Biochemist: The target is a bacterial aspartate dehydrogenase, possibly just one domain of it.

Target sequence: MFGRKRKSHVTVQPYNPKTQIPVIRASICTGEQVAGFKDRETGKFTEAMLIRGEQNLGEFCTRYEVKQEDIKKEW

Starting antibody Fv: VH: QVQLQQWGAGLLKPSETLSLTCAVYGVPFSGDWLYWIRQPPGKGLEWIGEINLVGLRNYNPSLKSRVTISVDTSKNQFSLKLSSVTAADTAVYYCARMFIIKGGGGNSLSIIWGQGTMVTVSS VL: DIQMTQSPSSLSASVGDRVTITCRASQSVGNMLNWYQQKPGKAPKLLIYAASNLQSGVPSRFSGSGSGTDFTLTISSLQPEDFATYYCQQLYSNPATFGQGTKLEIK

Predicted structure:
């Protein structure tokens, strides 16, 4: 009867898995978790989103078409 | 001092659901990683899955269809359910917590483990 | 999955020996590697986190080194309490796989 409605404000920006690795960095110093992408060749990390809860994680995965199981973890 | 205590039924019949709970004593869950690991008798360690309190939940693909890990932050507890057990699921089951220890000389990372629960699935 | 291969699977050594255990990942895990010690009937105990950081309360005879795919745990002068099984674990990629273990026995 009631369906969930999505806001249509998020522009999908798929990442390129051939050149990029989705990564969440968890700072030991601050406890913050930042999702972004690491270039496979250079190793340069580009921040995409601060992750503070399930909403942020869901937005990261949806906006960039990231599968959660593919996210690598770094400290 | 931070400790983990775990409990749950240790003897199951095939097709039943394993249900284990782990209580965390010390600081509240904050940025923590919570794990379940198992070890069949005389064998090595197998990672079952994890939950991170910013929403990450990852399961071992070999167990994914049967595993649920959940958190009750109001009780500082997390749990494992493993459905449709067989004799191959007989193992010691451990919970574990990875967290940051903040100190005056700098931060460090710690992992502590529960005492283990022997789970036997009868044939 | 990233496979973690430990070498050797077992070894015998005497008190006072220098012992080296290696762990090889099937693909790079950066420094996201931990070492554990496990004695019979007990939960594993963290020794080394992030490849080379000694956990508080662990004796300084333990050390870790390596990055990427090749990692080493070294015990500089083996003590009687060090006879145990040792495991590496990568935490970079899911599933966070363990090595098969290295059993260290008294010679």
């Amino acid at each position: 009867m009631f369906g969930r409605k999505r806001k249509s404000h998020v522009t999908v920006q798929p990442y390129n898995p051939k050149t990029q690795i989705p990564v969440i960095r968890a700072s030991i110093c601050t406890g913050e978790q930042v999702a972004g992408f690491k270039d496979r060749e250079t190793g340069k990390f580009t921040e995409a989103m601060l992750i503070r809860g399930e909403q942020n994680l869901g937005e990261f995965c949806t906006r960039y078409e990231v599968k959660q199981e593919d996210i690598k973890k770094e400290w | 001092q931070v400790q983990l205590q775990q409990w749950g039924a240790g003897l199951l019949k095939p097709s039943e659901t394993l249900s284990l709970t782990c209580a965390v004593y010390g600081v509240p869950f904050s940025g923590d990683w919570l794990y379940w690991i198992r070890q069949p008798p005389g064998k090595g360690l197998e990672w079952i899955g994890e939950i991170n309190l910013v929403g990450l939940r990852n399961y071992n693909p070999s167990l994914k269809s049967r595993v649920t890990i959940s958190v009750d932050t109001s009780k500082n507890q997390f749990s494992l359910k493993l459905s449709s057990v067989t004799a191959a699921d007989t193992a010691v089951y451990y919970c574990a917590r990875m967290f940051i220890i903040k100190g005056g000389g700098g931060n460090s990372l710690s992992i502590i483990w529960g005492q283990g629960t022997m789970v036997t699935v009868s044939s | 999955d990233i496979q973690m291969t430990q070498s050797p699977s077992s070894l015998s050594a005497s008190v006072g020996d220098r012992v080296t255990i290696t762990c090889r990942a099937s693909q790079s895990v950066g420094n996201m590697l931990n070492w554990y010690q496990q004695k019979p009937g007990k939960a594993p105990k963290l020794l080394i986190y992030a490849a080379s950081n000694l956990q508080s309360g662990v004796p300084s005879r333990f050390s870790g080194s390596g990055s990427g795919t090749d990692f080493t745990l070294t015990i500089s002068s083996l003590q009687p309490e060090d006879f145990a099984t040792y495991y590496c674990q990568q935490l970079y990629s899911n599933p966070a796989t363990f090595g098969q273990g290295t059993k260290l026995e008294i010679k």

All structures and binding effects discussed here are computed predictions, not measurements.

The first step is VH N107H, numbering sequentially along each chain. What happens?

Structural biologist: VH N107 hydrogen-bonds to the backbone of target loop residues I28 and C29 and rests against I28. The mutant is predicted to bind better and becomes the reference, the design that later steps build on and are compared with. Histidine keeps the C29 hydrogen bond and packs there too, so its ring probably suits this loop by offering both polarity and surface.

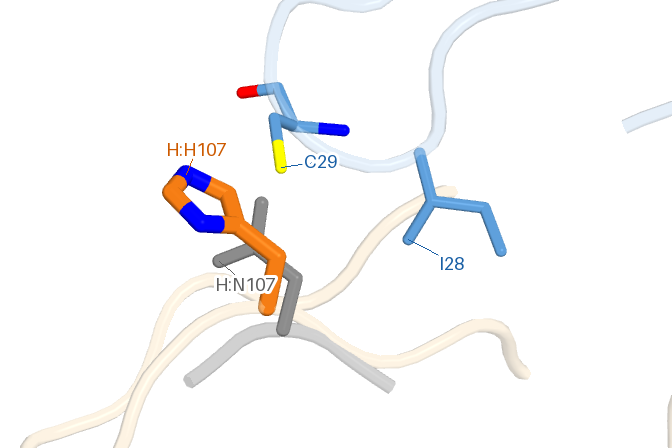
VH N107H beside target I28 and C29, with the old side chain gray, the new one orange and target residues blue. Each close-up shows one of several predicted models, with close polar atoms joined by dashes; the text counts only contacts that most of the models share.

Biochemist: What about VL A50P?

Structural biologist: The alanine touches W75, the target's terminal tryptophan. Predicted affinity decreases sharply, and no reliable binding arrangement emerges. Proline may distort the backbone beside the indole ring.

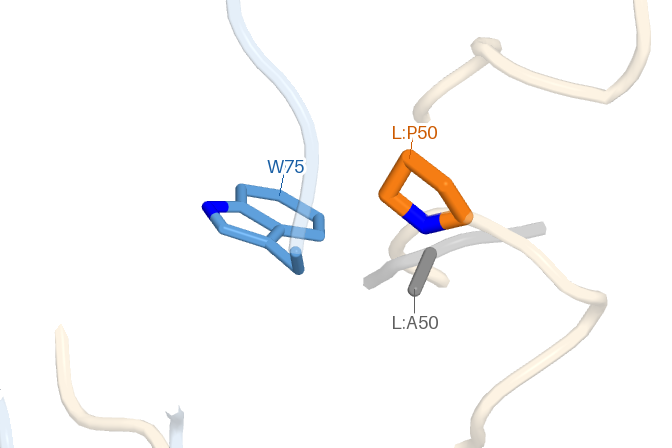
VL A50P overlaid on the reference pose, near target W75.

Biochemist: And VH L109Q?

Structural biologist: This leucine also lies against target W75. The mutation is predicted to be very harmful, leaving the antibody's placement uncertain. A polar amide is probably a poor substitute for hydrophobic contact with the ring.

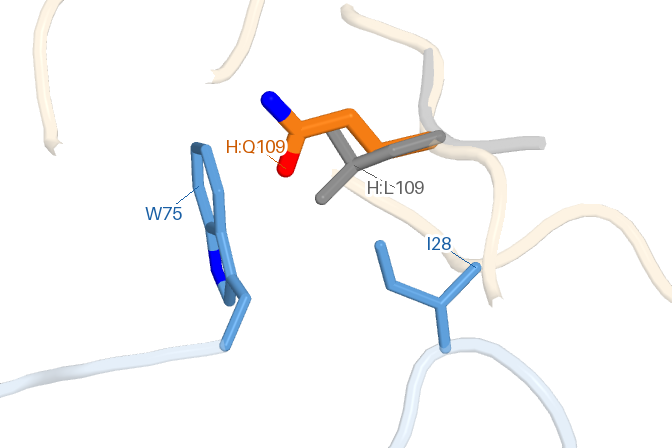
VH L109Q overlaid on the reference pose, near target I28 and W75.

Biochemist: Suppose VH I100Y and VH L109Y come together?

Structural biologist: The original residues contact target I28 and W75, respectively. This variant is expected to be a much weaker binder and has no dependable pose. Two tyrosines may crowd the site, though either alone could be responsible.

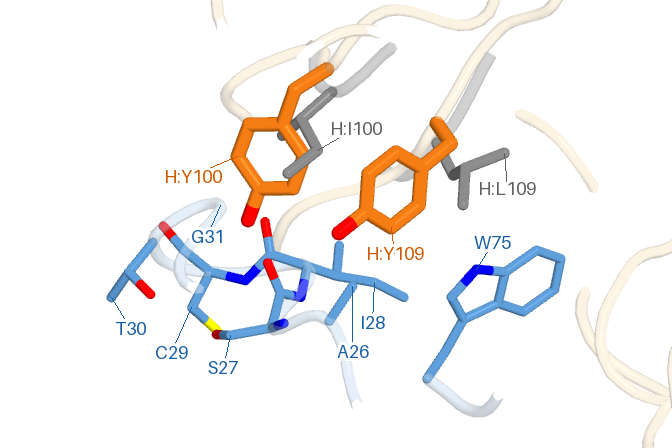
VH I100Y and L109Y overlaid on the reference pose, with target A26 through G31 and W75.

Biochemist: How does VH L56M with VH S108A fare?

Structural biologist: VH L56 sits against target L57 and Q68, while VH S108 only grazes target I28. Predicted affinity is essentially unchanged, so the reference stays. Methionine additionally reaches target I24 and I71, and alanine remains peripheral, but VH N52 loses its hydrogen bond to target Q33. The gains and the loss may cancel.

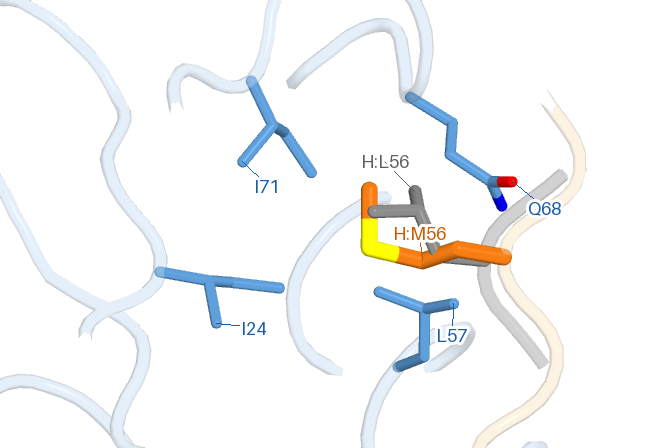
VH L56M among target I24, L57, Q68 and I71.

Biochemist: What comes of VH N52D plus VL G30S?

Structural biologist: The asparagine hydrogen-bonds to target Q33, and the glycine has no lasting contact. The pair is predicted to stabilize the complex, and both join the reference. Aspartate keeps the Q33 bond, while serine adds one to target E74.

Elsewhere, VH W33 trades target K73 for A26, VH L53 and L56 gain target G31 and G53, respectively, and VH V54 loses target I51 and a backbone bond to target E54. The serine's bond plausibly helps, but neither mutation is tested alone.

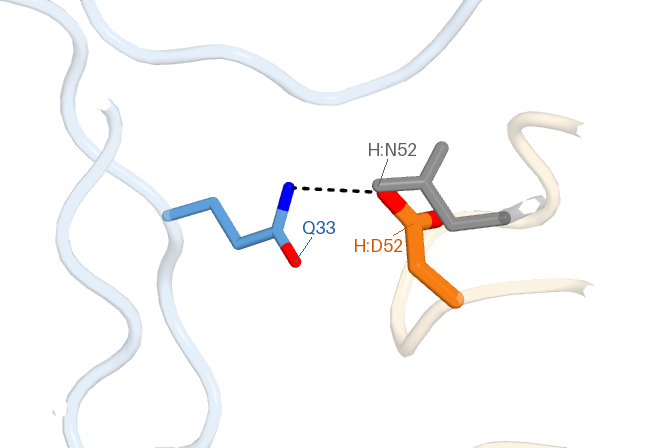
VH N52D beside target Q33.

Biochemist: What if VH D52N restores the asparagine, alongside VL M32H?

Structural biologist: The aspartate bonds to target Q33, and the methionine spans target K73, E74 and W75. The combination is predicted to bind far worse. The antibody shifts, asparagine merely brushes target I24 and Q33, and histidine retains only W75. Earlier references accommodate the asparagine, so I suspect the loss of flexible methionine, although both mutations may contribute.

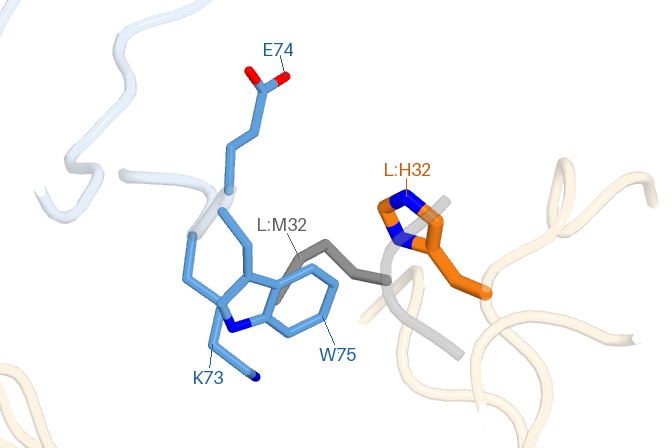
VL M32H beside target K73, E74 and W75.

Biochemist: Next, VH E50Y with VL N34M?

Structural biologist: VH E50 forms a salt bridge with target K73, and VL N34 scarcely reaches target W75. These mutations are predicted to destabilize the complex severely, with no trustworthy pose. Removing the lysine's charge partner is a likely cause, though the methionine may also matter.

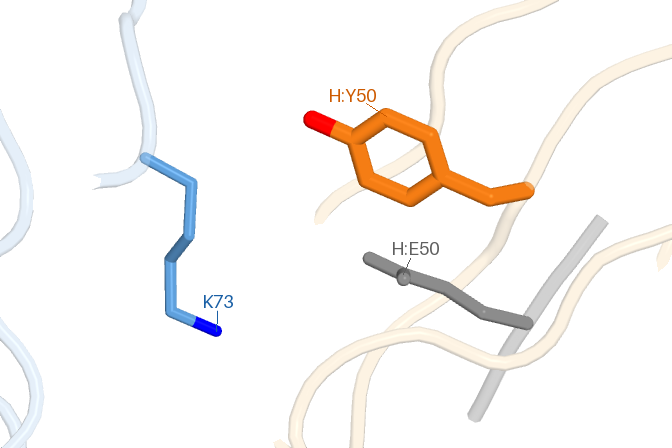
VH E50Y beside target K73.

Biochemist: What does the framework mutation VL Y49M do?

Structural biologist: The tyrosine leans on target W75. Predicted affinity decreases greatly. Methionine hardly meets the tryptophan, and other contacts vanish: VL S30 with target E74, VL M32 with target K73, and VL A50 with target W75. The aromatic ring seems to support this whole patch.

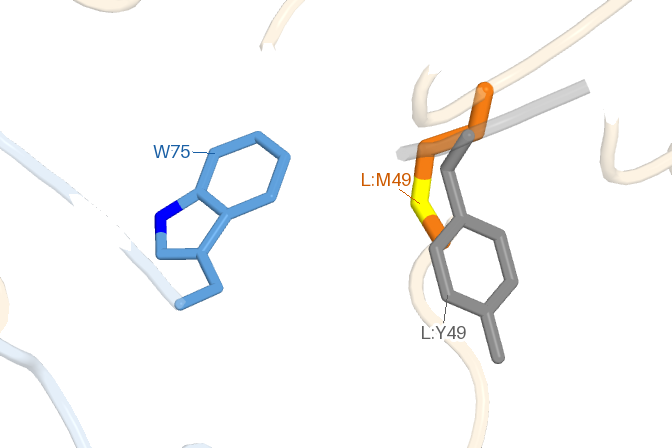
VL Y49M beside target W75.

Biochemist: And VL L91A?

Structural biologist: That leucine is another neighbor of target W75. The mutant is expected to be a far weaker binder. It docks differently, with alanine against target C29 and a backbone hydrogen bond to target G31. These contacts belong to another arrangement, which suggests that the leucine's bulk helps hold the original one.

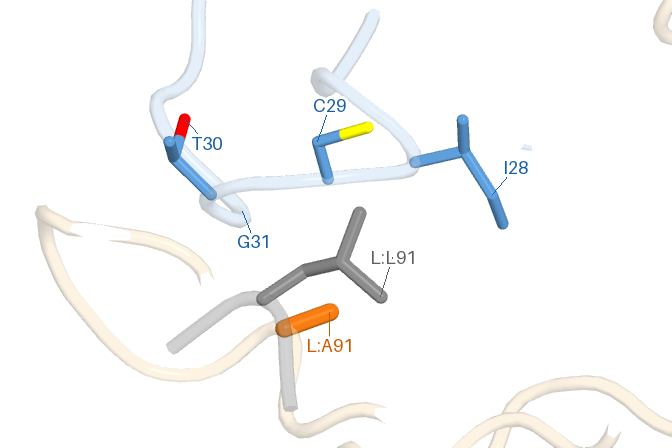
VL L91A with the reference binder overlaid on the new pose, near target I28 through G31.

Biochemist: How about VH I100M together with VL A50M?

Structural biologist: The isoleucine meets target I28, and the alanine target W75. This step is predicted to be very harmful. Both methionines keep those partners, yet VH H107 loses target I28, VL S30 its bond to target E74, and VL M32 target K73. The longer side chains may nudge their neighbors out of place.

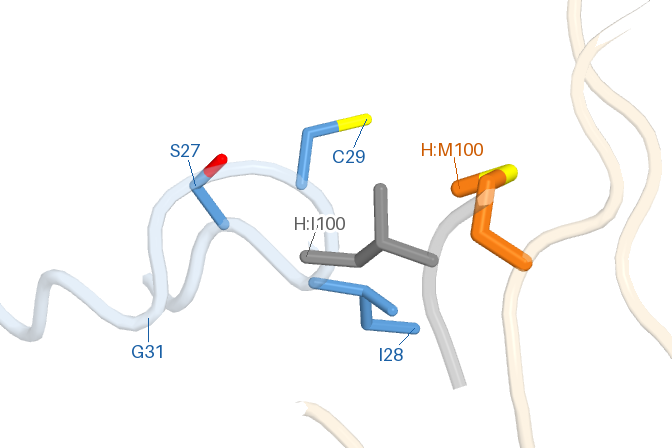
VH I100M near target S27, I28, C29 and G31.

Biochemist: What happens with VH L56Y and VH H107F?

Structural biologist: In the reference, the leucine contacts target G53, E54 and L57, and the histidine target I28 and C29. The double mutant is predicted to bind much worse and cannot be placed with confidence. Tyrosine may be too bulky, and phenylalanine's side chain cannot hydrogen-bond to the loop, but their effects are not separable.

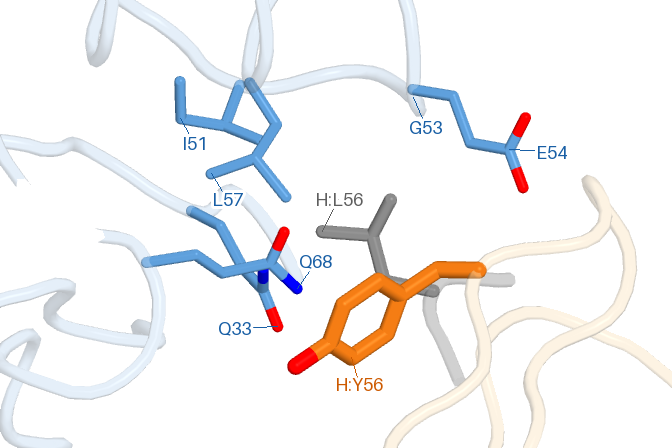
VH L56Y overlaid on the reference pose, near target G53, E54, L57 and Q68.

Biochemist: And VH E50F with VL M32W?

Structural biologist: The glutamate pairs with target K73, while the methionine lies along target K73 through W75. Predicted affinity decreases steeply, and the binding geometry is unresolved. Phenylalanine cannot make the salt bridge, and a rigid tryptophan may not fit where methionine does.

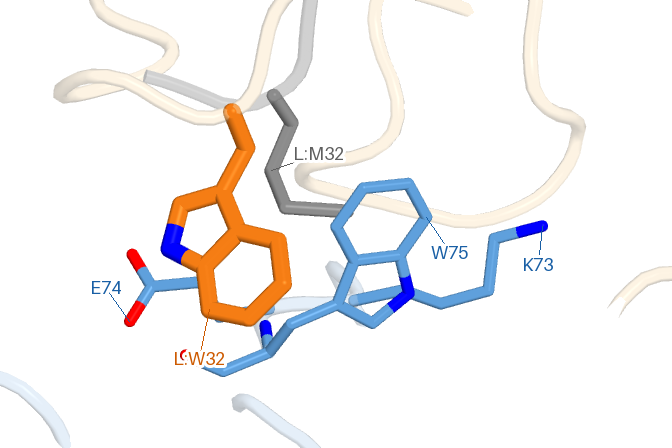
VL M32W overlaid on the reference pose, beside target K73, E74 and W75.

Biochemist: What of VH F29L and VH D32A?

Structural biologist: Both positions are in CDR-H1, and neither consistently touches the target. Together the mutations are predicted to be helpful, and they enter the reference. The new residues make no steady contact either, so contacts do not explain the gain. An effect on loop shape or charge is possible.

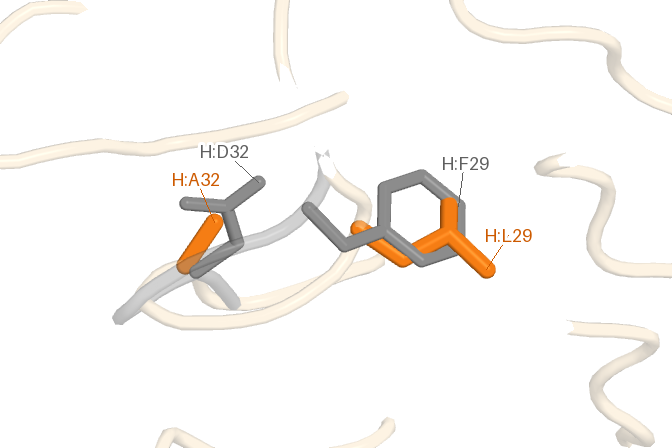
VH F29L and D32A, with no target residue near enough to show.

Biochemist: What does VH E50R do by itself?

Structural biologist: It replaces the salt-bridge partner of target K73. It is predicted to destabilize the complex greatly, and no convincing pose remains. Arginine probably repels the lysine. Every replacement tried here removes the negative charge, which points to that charge being important.

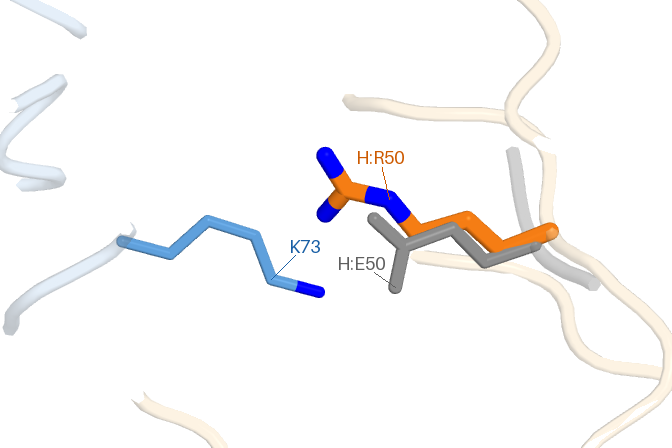
VH E50R overlaid on the reference pose, beside target K73.

Biochemist: And VL Y92R?

Structural biologist: The tyrosine hydrogen-bonds to target K38, lies against target K72 and E74, and pairs its backbone with that of target K73. The mutant is expected to be a much weaker binder. Arginine keeps the K72 contact and backbone pairing, adding another bond to the K73 backbone and a salt bridge to E74. However, its positive charge sits near K38, VL S30 loses its bond to target E74, and VL Y49 loses target W75. Those costs apparently outweigh the new bonds.

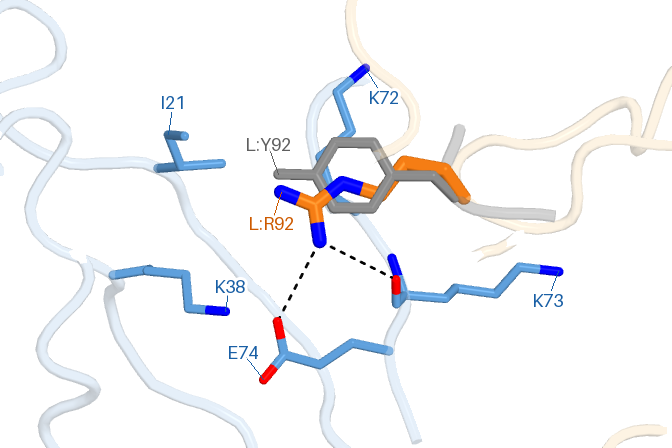
VL Y92R among target I21, K38, K72, K73 and E74.

Biochemist: Which design comes out best overall?

Structural biologist: The one carrying VH F29L, D32A, N52D and N107H with VL G30S. It is predicted to bind far better than the starting antibody, and its interface is modelled with confidence.

Final design: VH: QVQLQQWGAGLLKPSETLSLTCAVYGVPLSGAWLYWIRQPPGKGLEWIGEIDLVGLRNYNPSLKSRVTISVDTSKNQFSLKLSSVTAADTAVYYCARMFIIKGGGGHSLSIIWGQGTMVTVSS VL: DIQMTQSPSSLSASVGDRVTITCRASQSVSNMLNWYQQKPGKAPKLLIYAASNLQSGVPSRFSGSGSGTDFTLTISSLQPEDFATYYCQQLYSNPATFGQGTKLEIK

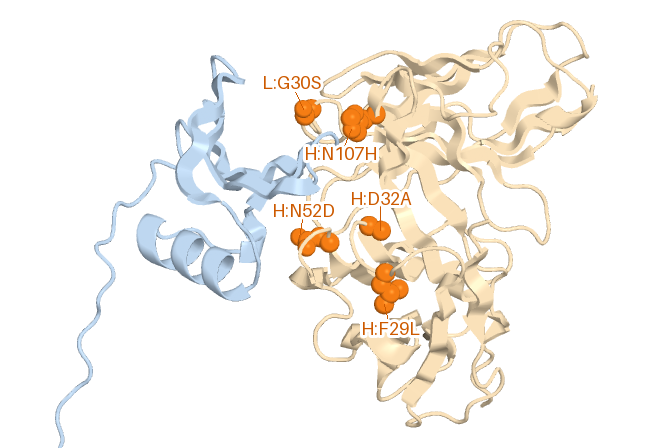
The final complex, with the target pale blue, the binder pale orange and the mutated side chains as orange spheres.

Biochemist: So what does this target want from a binder?

Structural biologist: The predictions favor a hydrophobic cradle for target W75, built from VH W33, M98 and L109 and VL M32, Y49, A50 and L91. They prefer an aromatic ring at VL 49, leucines at VL 91 and VH 109, and probably a small residue at VL 50 and a flexible one at VL 32.

Beside that cradle, they favor an acid at VH 50 for target K73, with neutral hydrogen-bonding residues nearby: VL S30, Y92, S93 and N94 for target E74, K38, K72 and K73, respectively. VH I100 and H107 suit the target's I28–C29 loop, VH D52 serves target Q33, and VH 56 appears to accept leucine or methionine.

They disfavor positive charge near the target's lysines, thinner or more polar packing around its W75, and, judging from paired mutations, extra bulk at established contacts.